# Nanobody swaps at a helical site on an ImmA/IrrE family metallo-endopeptidase

A tryptophan near the amino terminus marks one edge of a largely helical site on the target, an ImmA/IrrE family metallo-endopeptidase from Bacillota. The binder is a nanobody of 112 residues. All structures and all gains or losses in binding described here come from computation, and none has been checked by experiment.

Target sequence: MTWIKEIVEGLIEVYKTRNVYEIIEILDIKLIRKEMRPGIKGRFLRDLFYNEYIYISNELSDEEEKVVIAHELGHAILHTNLNSSYYTENHLLNKDKIEYQANKFAAELLISNNIDFSTYDSMTIKEMSCILGVSERLIELKFK

Starting nanobody: EVQLVESGGGLVQAGGSLRLSCVASGIIIRNSLMAWYRQPPGNERDWVATIGGSRTKYADSVKGRFTVSRDNAKNTLYLQMNSLEPEDTATYYCWDFKSRIWGQGTLVTVSS

In silico complex, binder last:
């Protein structure tokens, strides 16, 4: 998925930020926090007038919230024909092509490239997850 | 109203060259993140190249053959395509990541 990485790196260069809250503001995407049904953590919506919304559950940790936002931002940027999508429990494991691409987008955006993993030959994905404060699956998406 | 209008497509023999243009209106493309995509017949839209401020990146399949540039005075994005192959046959679209609209595209057909 080299093309997704190149798009993300371009966004960071042009907008001068990796912060999902700043990026959605630049792109005029509304962030709405609300109570969601059990099992639903977030939603992307593009309406008939091309207004774009990211809904997120009130129940998310700060770290999890950023993952959901980055994933839904991936849909806004990568998937122009998609008007609605839900983020659910264990969504980073979703094998659907469009969902995988949004997950890859989130991993590329949220995890910096300044970490040199080749220097730490013995470092496991669990150890990287602890150090970086992100899920193991997100690390796998970034580097595999 | 934002519009992106692609042109310059046509029929060309393998080994030939074409230059595509994308004229933007309603936005200023200077220092904007923009891209070229292509959609081969019966296939999904594929990324070709991205141009940001100083950064230009290409899909592996077009590296060394295609060049993206822009003319800020004309508010126009270009795709110079050299050493064309039949596999380059597609409708080519320009894309602005901020406005997130597509134009009509321009058809490039490369015959063997």
């Amino acid at each position: 998925m080299t093309w997704i990485k190149e798009i993300v790196e371009g966004l960071i260069e042009v907008y001068k930020t990796r912060n999902v809250y700043e990026i959605i503001e630049i792109l005029d995407i509304k962030l709405i926090r609300k109570e969601m049904r059990p099992g639903i953590k977030g939603r992307f919506l593009r309406d008939l007038f091309y207004n774009e919304y990211i809904y997120i559950s009130n129940e998310l940790s700060d770290e999890e919230e950023k993952v959901v936002i980055a994933h839904e931002l991936g849909h806004a940027i990568l998937h122009t024909n998609l008007n609605s999508s839900y983020y659910t429990e264990n969504h980073l494991l979703n094998k659907d092509k469009i969902e995988y691409q949004a997950n890859k987008f989130a991993a590329e955006l949220l995890i910096s490239n300044n970490i040199d993993f080749s220097t730490y030959d013995s470092m496991t994905i669990k150890e990287m997850s602890c150090i970086l404060g992100v899920s193991e699956r997100l690390i796998e998406l970034k580097f595999k | 109203e934002v519009q992106l209008v692609e042109s310059g497509g046509g029929l060309v023999q393998a080994g030939g060259s074409l230059r595509l243009s994308c004229v933007a209106s309603g936005i200023i493309i200077r220092n904007s993140l923009m891209a070229w995509y292509r959609q081969p017949p019966g296939n999904e839209r594929d990324w070709v190249a991205t141009i940001g401020g100083s950064r230009t990146k290409y899909a592996d399949s077009v590296k060394g053959r295609f060049t993206v540039s822009r003319d800020n005075a004309k508010n126009t994005l270009y795709l110079q395509m050299n050493s064309l192959e039949p596999e380059d046959t597609a409708t080519y679209y320009c894309w602005d990541f901020k406005s997130r609209i597509w134009g009509q595209g321009t058809l490039v057909t490369v015959s063997s």

Numbering runs sequentially along each chain and follows no antibody scheme. At the start, the nanobody's framework Trp47 rests against the target's Trp3 and Glu6, while its three binding loops, CDR1 to CDR3, meet a mixture of nonpolar and acidic side chains. Swaps are always in the nanobody. Each mutant is made from, and compared with, the best design so far, called the baseline.

## The nonpolar patch and its borders

F97Y is predicted to bind far worse than the starting design. Phe97 in CDR3 lies against the target's Ile7 and Ile77, whereas the tyrosine mutant cannot be placed reliably. The added hydroxyl may be hard to accommodate in this setting.

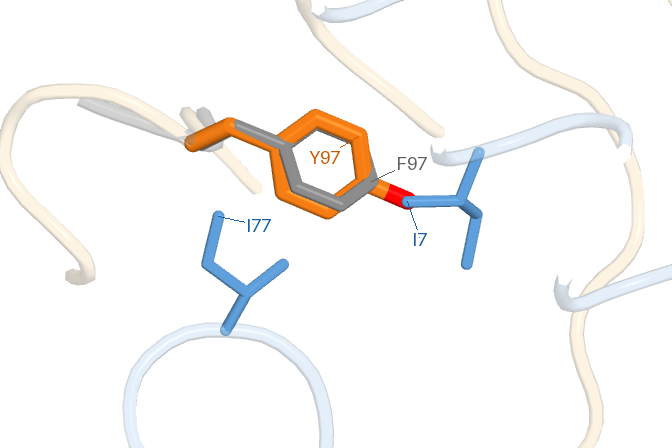
F97Y beside target Ile7 and Ile77, with the old side chain gray, the new one orange and target residues blue. Dashes in these pictures mark polar contacts in a single prediction; the discussion ignores those that don't recur across predictions.

With F97W, the modelled interaction also gets much weaker, and no dependable binding arrangement emerges. The larger indole may not fit where the phenyl ring meets the two isoleucines.

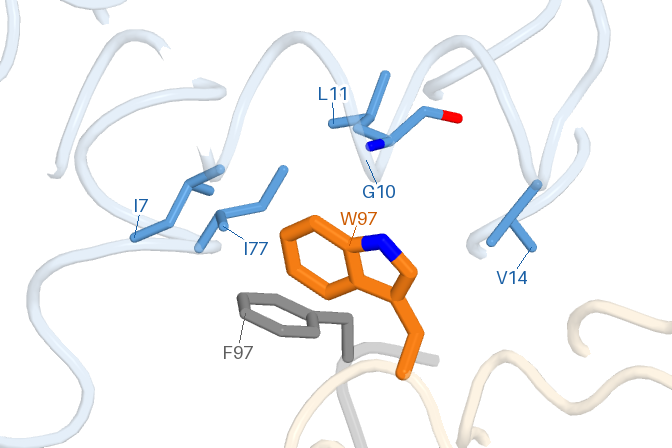
F97W with target Ile7, Leu11, Val14 and Ile77.

R55W is expected to hurt greatly. Arg55 in CDR2 leans on the target's Glu13, and the mutant's position is uncertain. Trading a flexible cation for a bulky aromatic ring plausibly suits this acidic spot poorly.

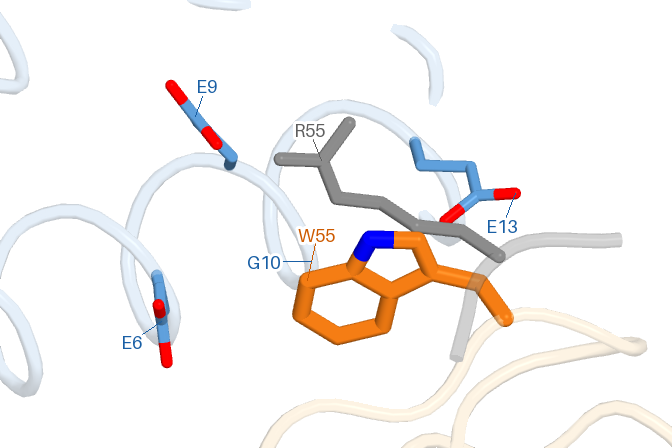
R55W with target Glu6, Glu9 and Glu13.

The modelled interface deteriorates sharply with L33I. Leu33 in CDR1 covers the target's Gly10, Leu11 and Val14, but its isomer yields no trustworthy complex. Isoleucine is similarly nonpolar and branches closer to the backbone, so shape probably matters here.

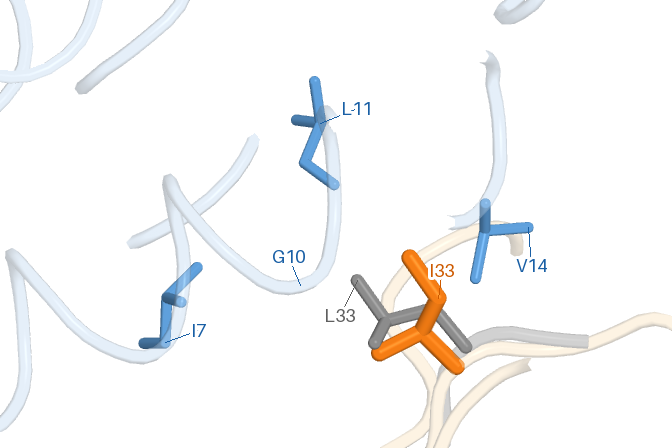
L33I with target Gly10, Leu11 and Val14.

K98M is much less likely to bind, by the model. Lys98 in CDR3 touches the target's Leu27, a contact that methionine might seem able to keep, yet the mutant finds no settled placement. The contacts do not explain the loss.

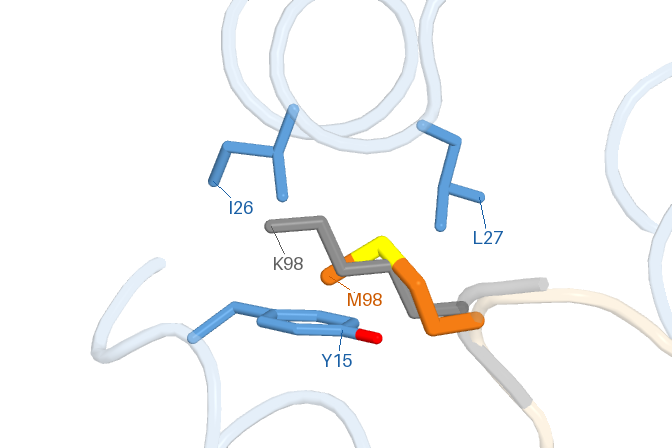
K98M with target Tyr15, Ile26 and Leu27.

The combination of N31D, G53L and R100S is predicted to bind far worse, and its orientation on the target is unresolved. In the baseline, Asn31 grazes the target's Val14, and Gly53 skims Glu13 and Val14. Arg100 hydrogen-bonds to the target's Leu27 backbone and forms a salt bridge with Glu52, although it sits near the like charge of Arg46. Serine cannot make that bridge, but the loss cannot be assigned to any one swap.

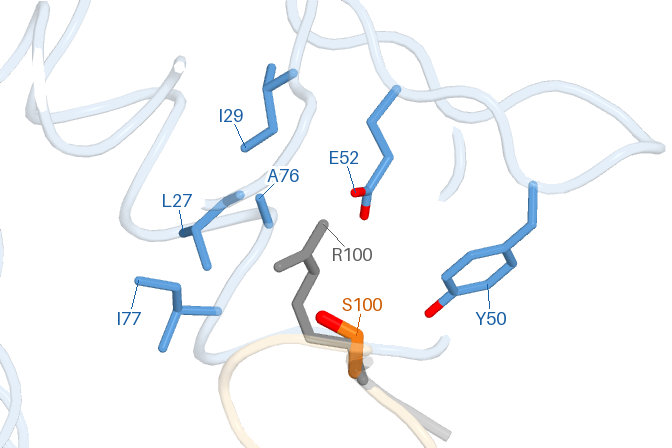
R100S, laid onto the earlier design's pose, with target Leu27, Tyr50 and Glu52.

S32G makes the modelled interaction much weaker and leaves no reliable complex. Ser32 only brushes the target's Val14, so direct contact explains little, though glycine may loosen CDR1. The starting design remains the baseline.

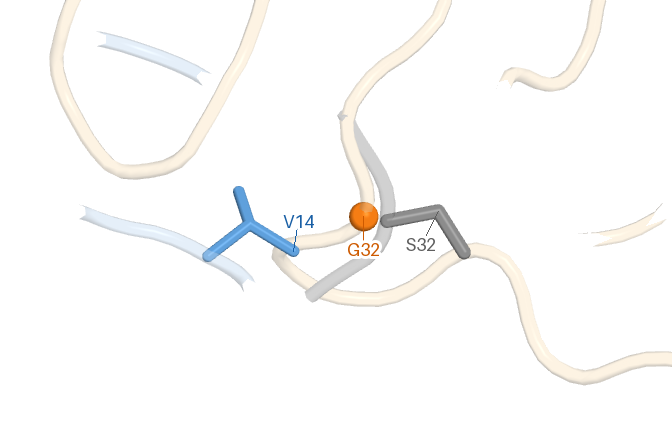
S32G with target Val14.

## The glutamates and neighbouring contacts

K57R is expected to help. Lys57 in CDR2 simply rests against the target's Glu6. Arg57 lies along Glu6 and Glu9 and forms salt bridges with both and with Glu13. Its broad guanidinium group appears well suited to acids spaced along successive helical turns. This mutant becomes the baseline.

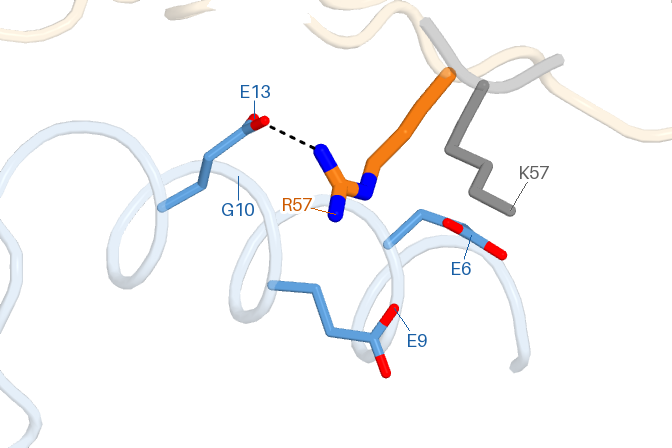
K57R with target Glu6, Glu9 and Glu13.

R57H is predicted to bind worse. Histidine, shorter and mostly uncharged, keeps the contact with Glu6 but loses the salt bridges. New hydrogen bonds from the nanobody's Ser54 to the target's Glu13 apparently do not compensate, and Arg57 stays.

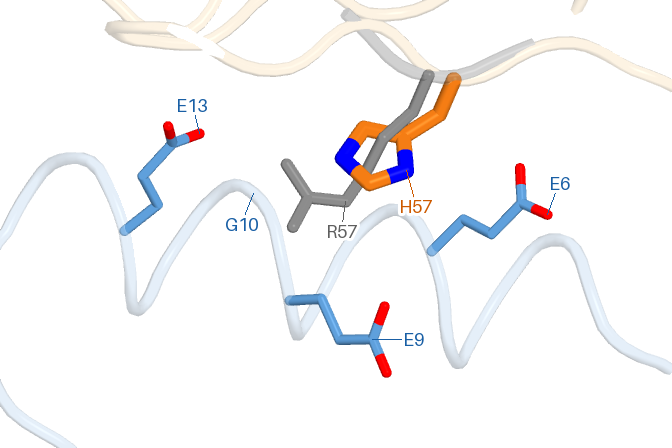
R57H with target Glu6, Glu9 and Glu13.

When F97Y is made on the Arg57 baseline, the modelled interface again deteriorates severely. Phe97 still meets the target's Ile7 and Ile77, while the tyrosine mutant has no credible placement. Arg57 alone is not enough to accommodate this swap.

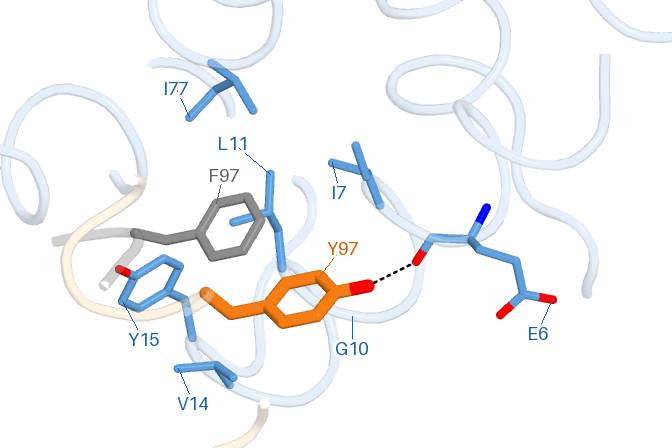
F97Y with target Ile7, Leu11, Tyr15 and Ile77.

R100H is far less likely to bind, by the model, and its docking is uncertain. In this baseline, Arg100 bonds to the target's Leu27 backbone, lies against Tyr50 and pairs with Glu52. Histidine probably lacks the reach and charge to replace it.

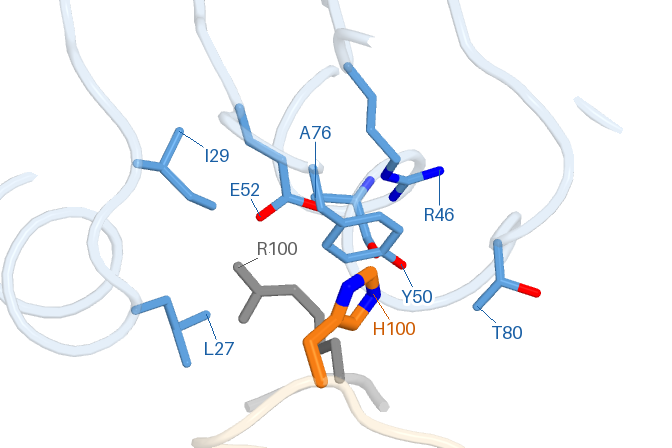
R100H, laid onto the earlier design's pose, with target Leu27, Arg46, Tyr50 and Glu52.

With G53L alone, the modelled interaction gets stronger. Gly53 hardly reaches the target's Val14, whereas Leu53 nestles against Glu13 and Val14 and makes a backbone hydrogen bond to Glu13. Neighbouring Ser54 also gains hydrogen bonds to Glu13. Leucine seems to fill unused space along the helix, which suggests that it was not the main liability in the earlier triple mutant. It joins Arg57 in the baseline.

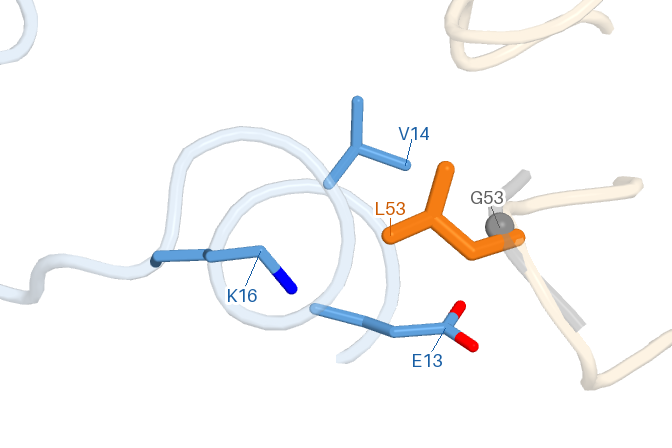
G53L with target Glu13, Val14 and Lys16.

## CDR2 and the nonpolar patch

Together, S54E, R55A and F97Y are predicted to bind better. Glu54 gives up the side-chain hydrogen bond that serine made to the target's Glu13, but positions 54 and 55 both keep their backbone bonds to it. Tyr97 retains the contacts with Ile7 and Ile77 and adds Leu11. Given its earlier results, tyrosine seems to depend on the surrounding sequence, which now includes Leu53, Glu54 and Ala55. No swap can be credited separately, and all three enter the baseline.

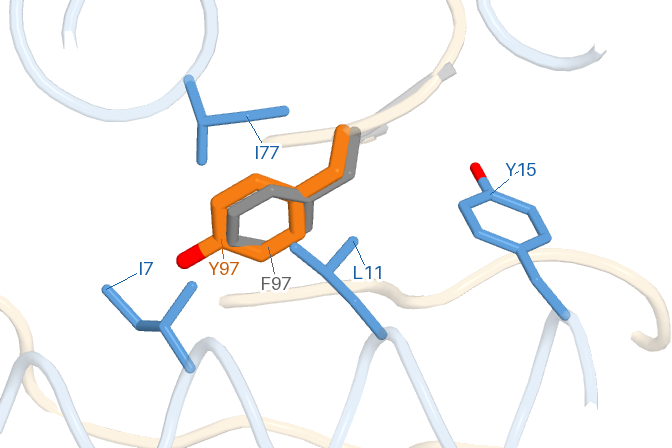
F97Y with target Ile7, Leu11, Tyr15 and Ile77.

Combining S32V, L33M and A55H is expected to hurt substantially. Val32, like serine, only grazes the target's Val14. Met33 keeps leucine's contacts and extends to Ile7, while His55 adds packing and a side-chain hydrogen bond at Glu13. However, Leu53 no longer lies against Glu13, and Tyr97 loses Leu11. The new side chains may displace their neighbours, though their individual effects are unknown.

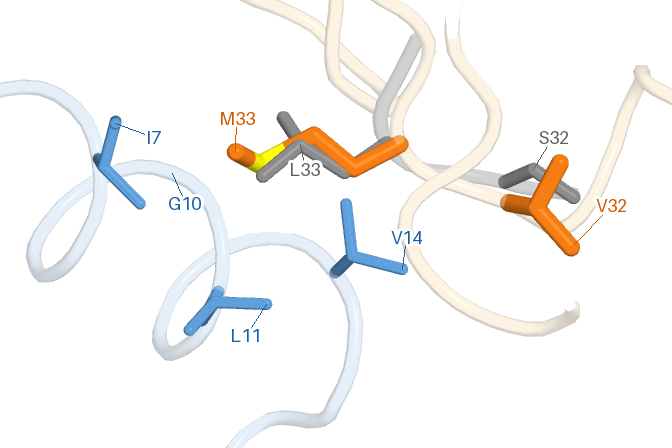
L33M and S32V with target Ile7, Gly10, Leu11 and Val14.

The mutant carrying L33F, Y97R and K98E is much less likely to bind, by the model. It cannot be positioned with confidence, so the baseline's contacts from Leu33, Tyr97 and Lys98 have no clear counterparts. Placing arginine among the target's Ile7, Leu11 and Ile77 is a plausible cost, but the enlarged ring at 33 and the reversed charge at 98 may also contribute.

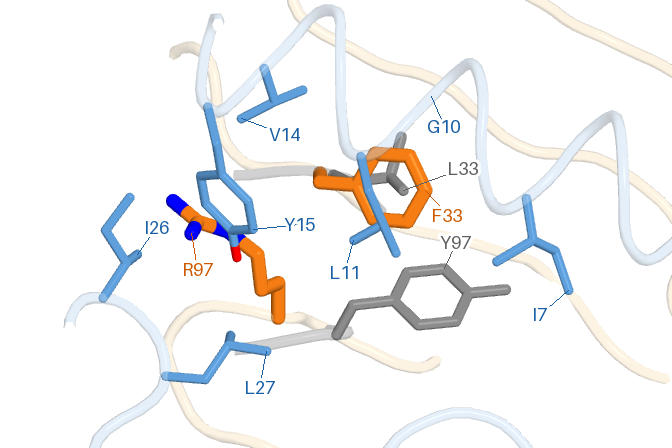
Y97R and L33F, laid onto the earlier design's pose, with target Ile7, Leu11, Val14 and Leu27.

K98H greatly weakens the modelled interaction and gives no dependable structure. Lysine's contact with the target's Leu27 again says little about why. Every replacement tried here removes its full positive charge, which may matter on this acidic surface.

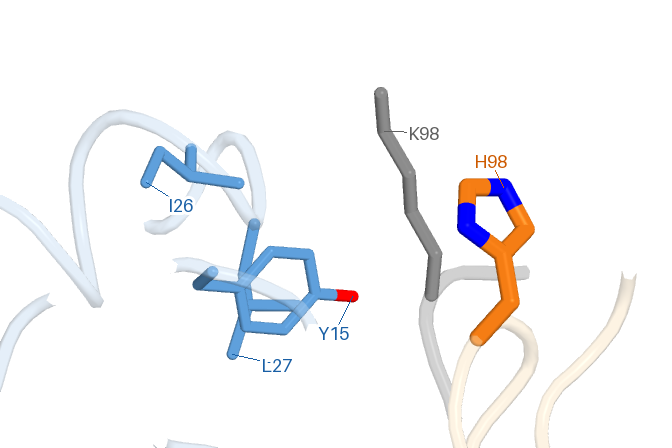
K98H with target Tyr15, Ile26 and Leu27.

L33F alone is predicted to bind worse. Phe33 keeps the contacts with the target's Gly10, Leu11 and Val14 and reaches Ile7, but Tyr97 loses Leu11, as it does in the Met33 mutant. Positions 33 and 97 may compete for space on the same patch. The baseline keeps Leu33.

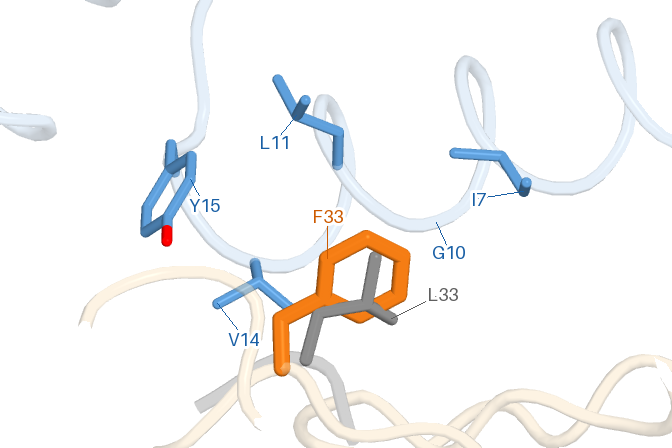
L33F with target Ile7, Gly10, Leu11 and Val14.

## The whole interface

The best design carries G53L, S54E, R55A, K57R and F97Y. It is predicted to bind far better than the start, with a confidently modelled interface.

Final nanobody: EVQLVESGGGLVQAGGSLRLSCVASGIIIRNSLMAWYRQPPGNERDWVATIGLEATRYADSVKGRFTVSRDNAKNTLYLQMNSLEPEDTATYYCWDYKSRIWGQGTLVTVSS

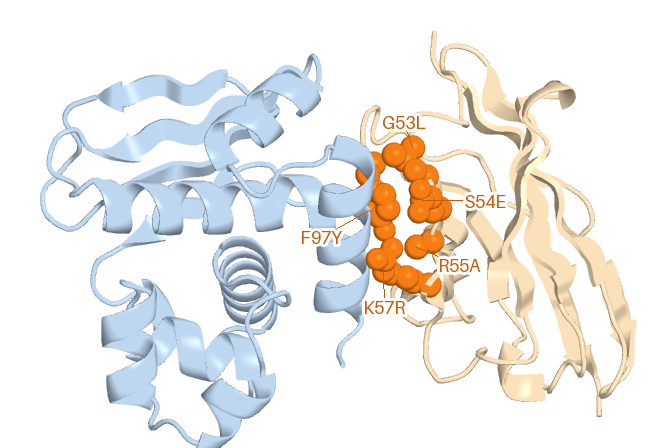
The final complex, with the target pale blue, the nanobody pale orange and side chains that differ from the start as orange spheres.

Along the target's glutamate-rich helix, the predictions favor arginine at nanobody position 57, which ends up bridging Glu6 and Glu13 and lying against Glu9. They also favor leucine at 53 against Glu13 and Val14, with backbone hydrogen bonds from positions 53 to 55 holding Glu13. On the nonpolar patch, they favor leucine at 33 and a six-membered aromatic ring at 97, with tyrosine supported only alongside the remodelled CDR2.

The predictions also favor keeping Ser32, Lys98 beside the target's Leu27, and Arg100 paired with its Glu52. The nanobody's Trp47 near target Trp3, Trp95 and Trp102 at Thr80, and Glu44 at Lys97 complete the interface but remain untested. Changes to avoid, by the model, include glycine at 32, a differently branched or larger residue at 33, tryptophan at 55 or 97, and loss of the long cationic side chains at 57, 98 and 100.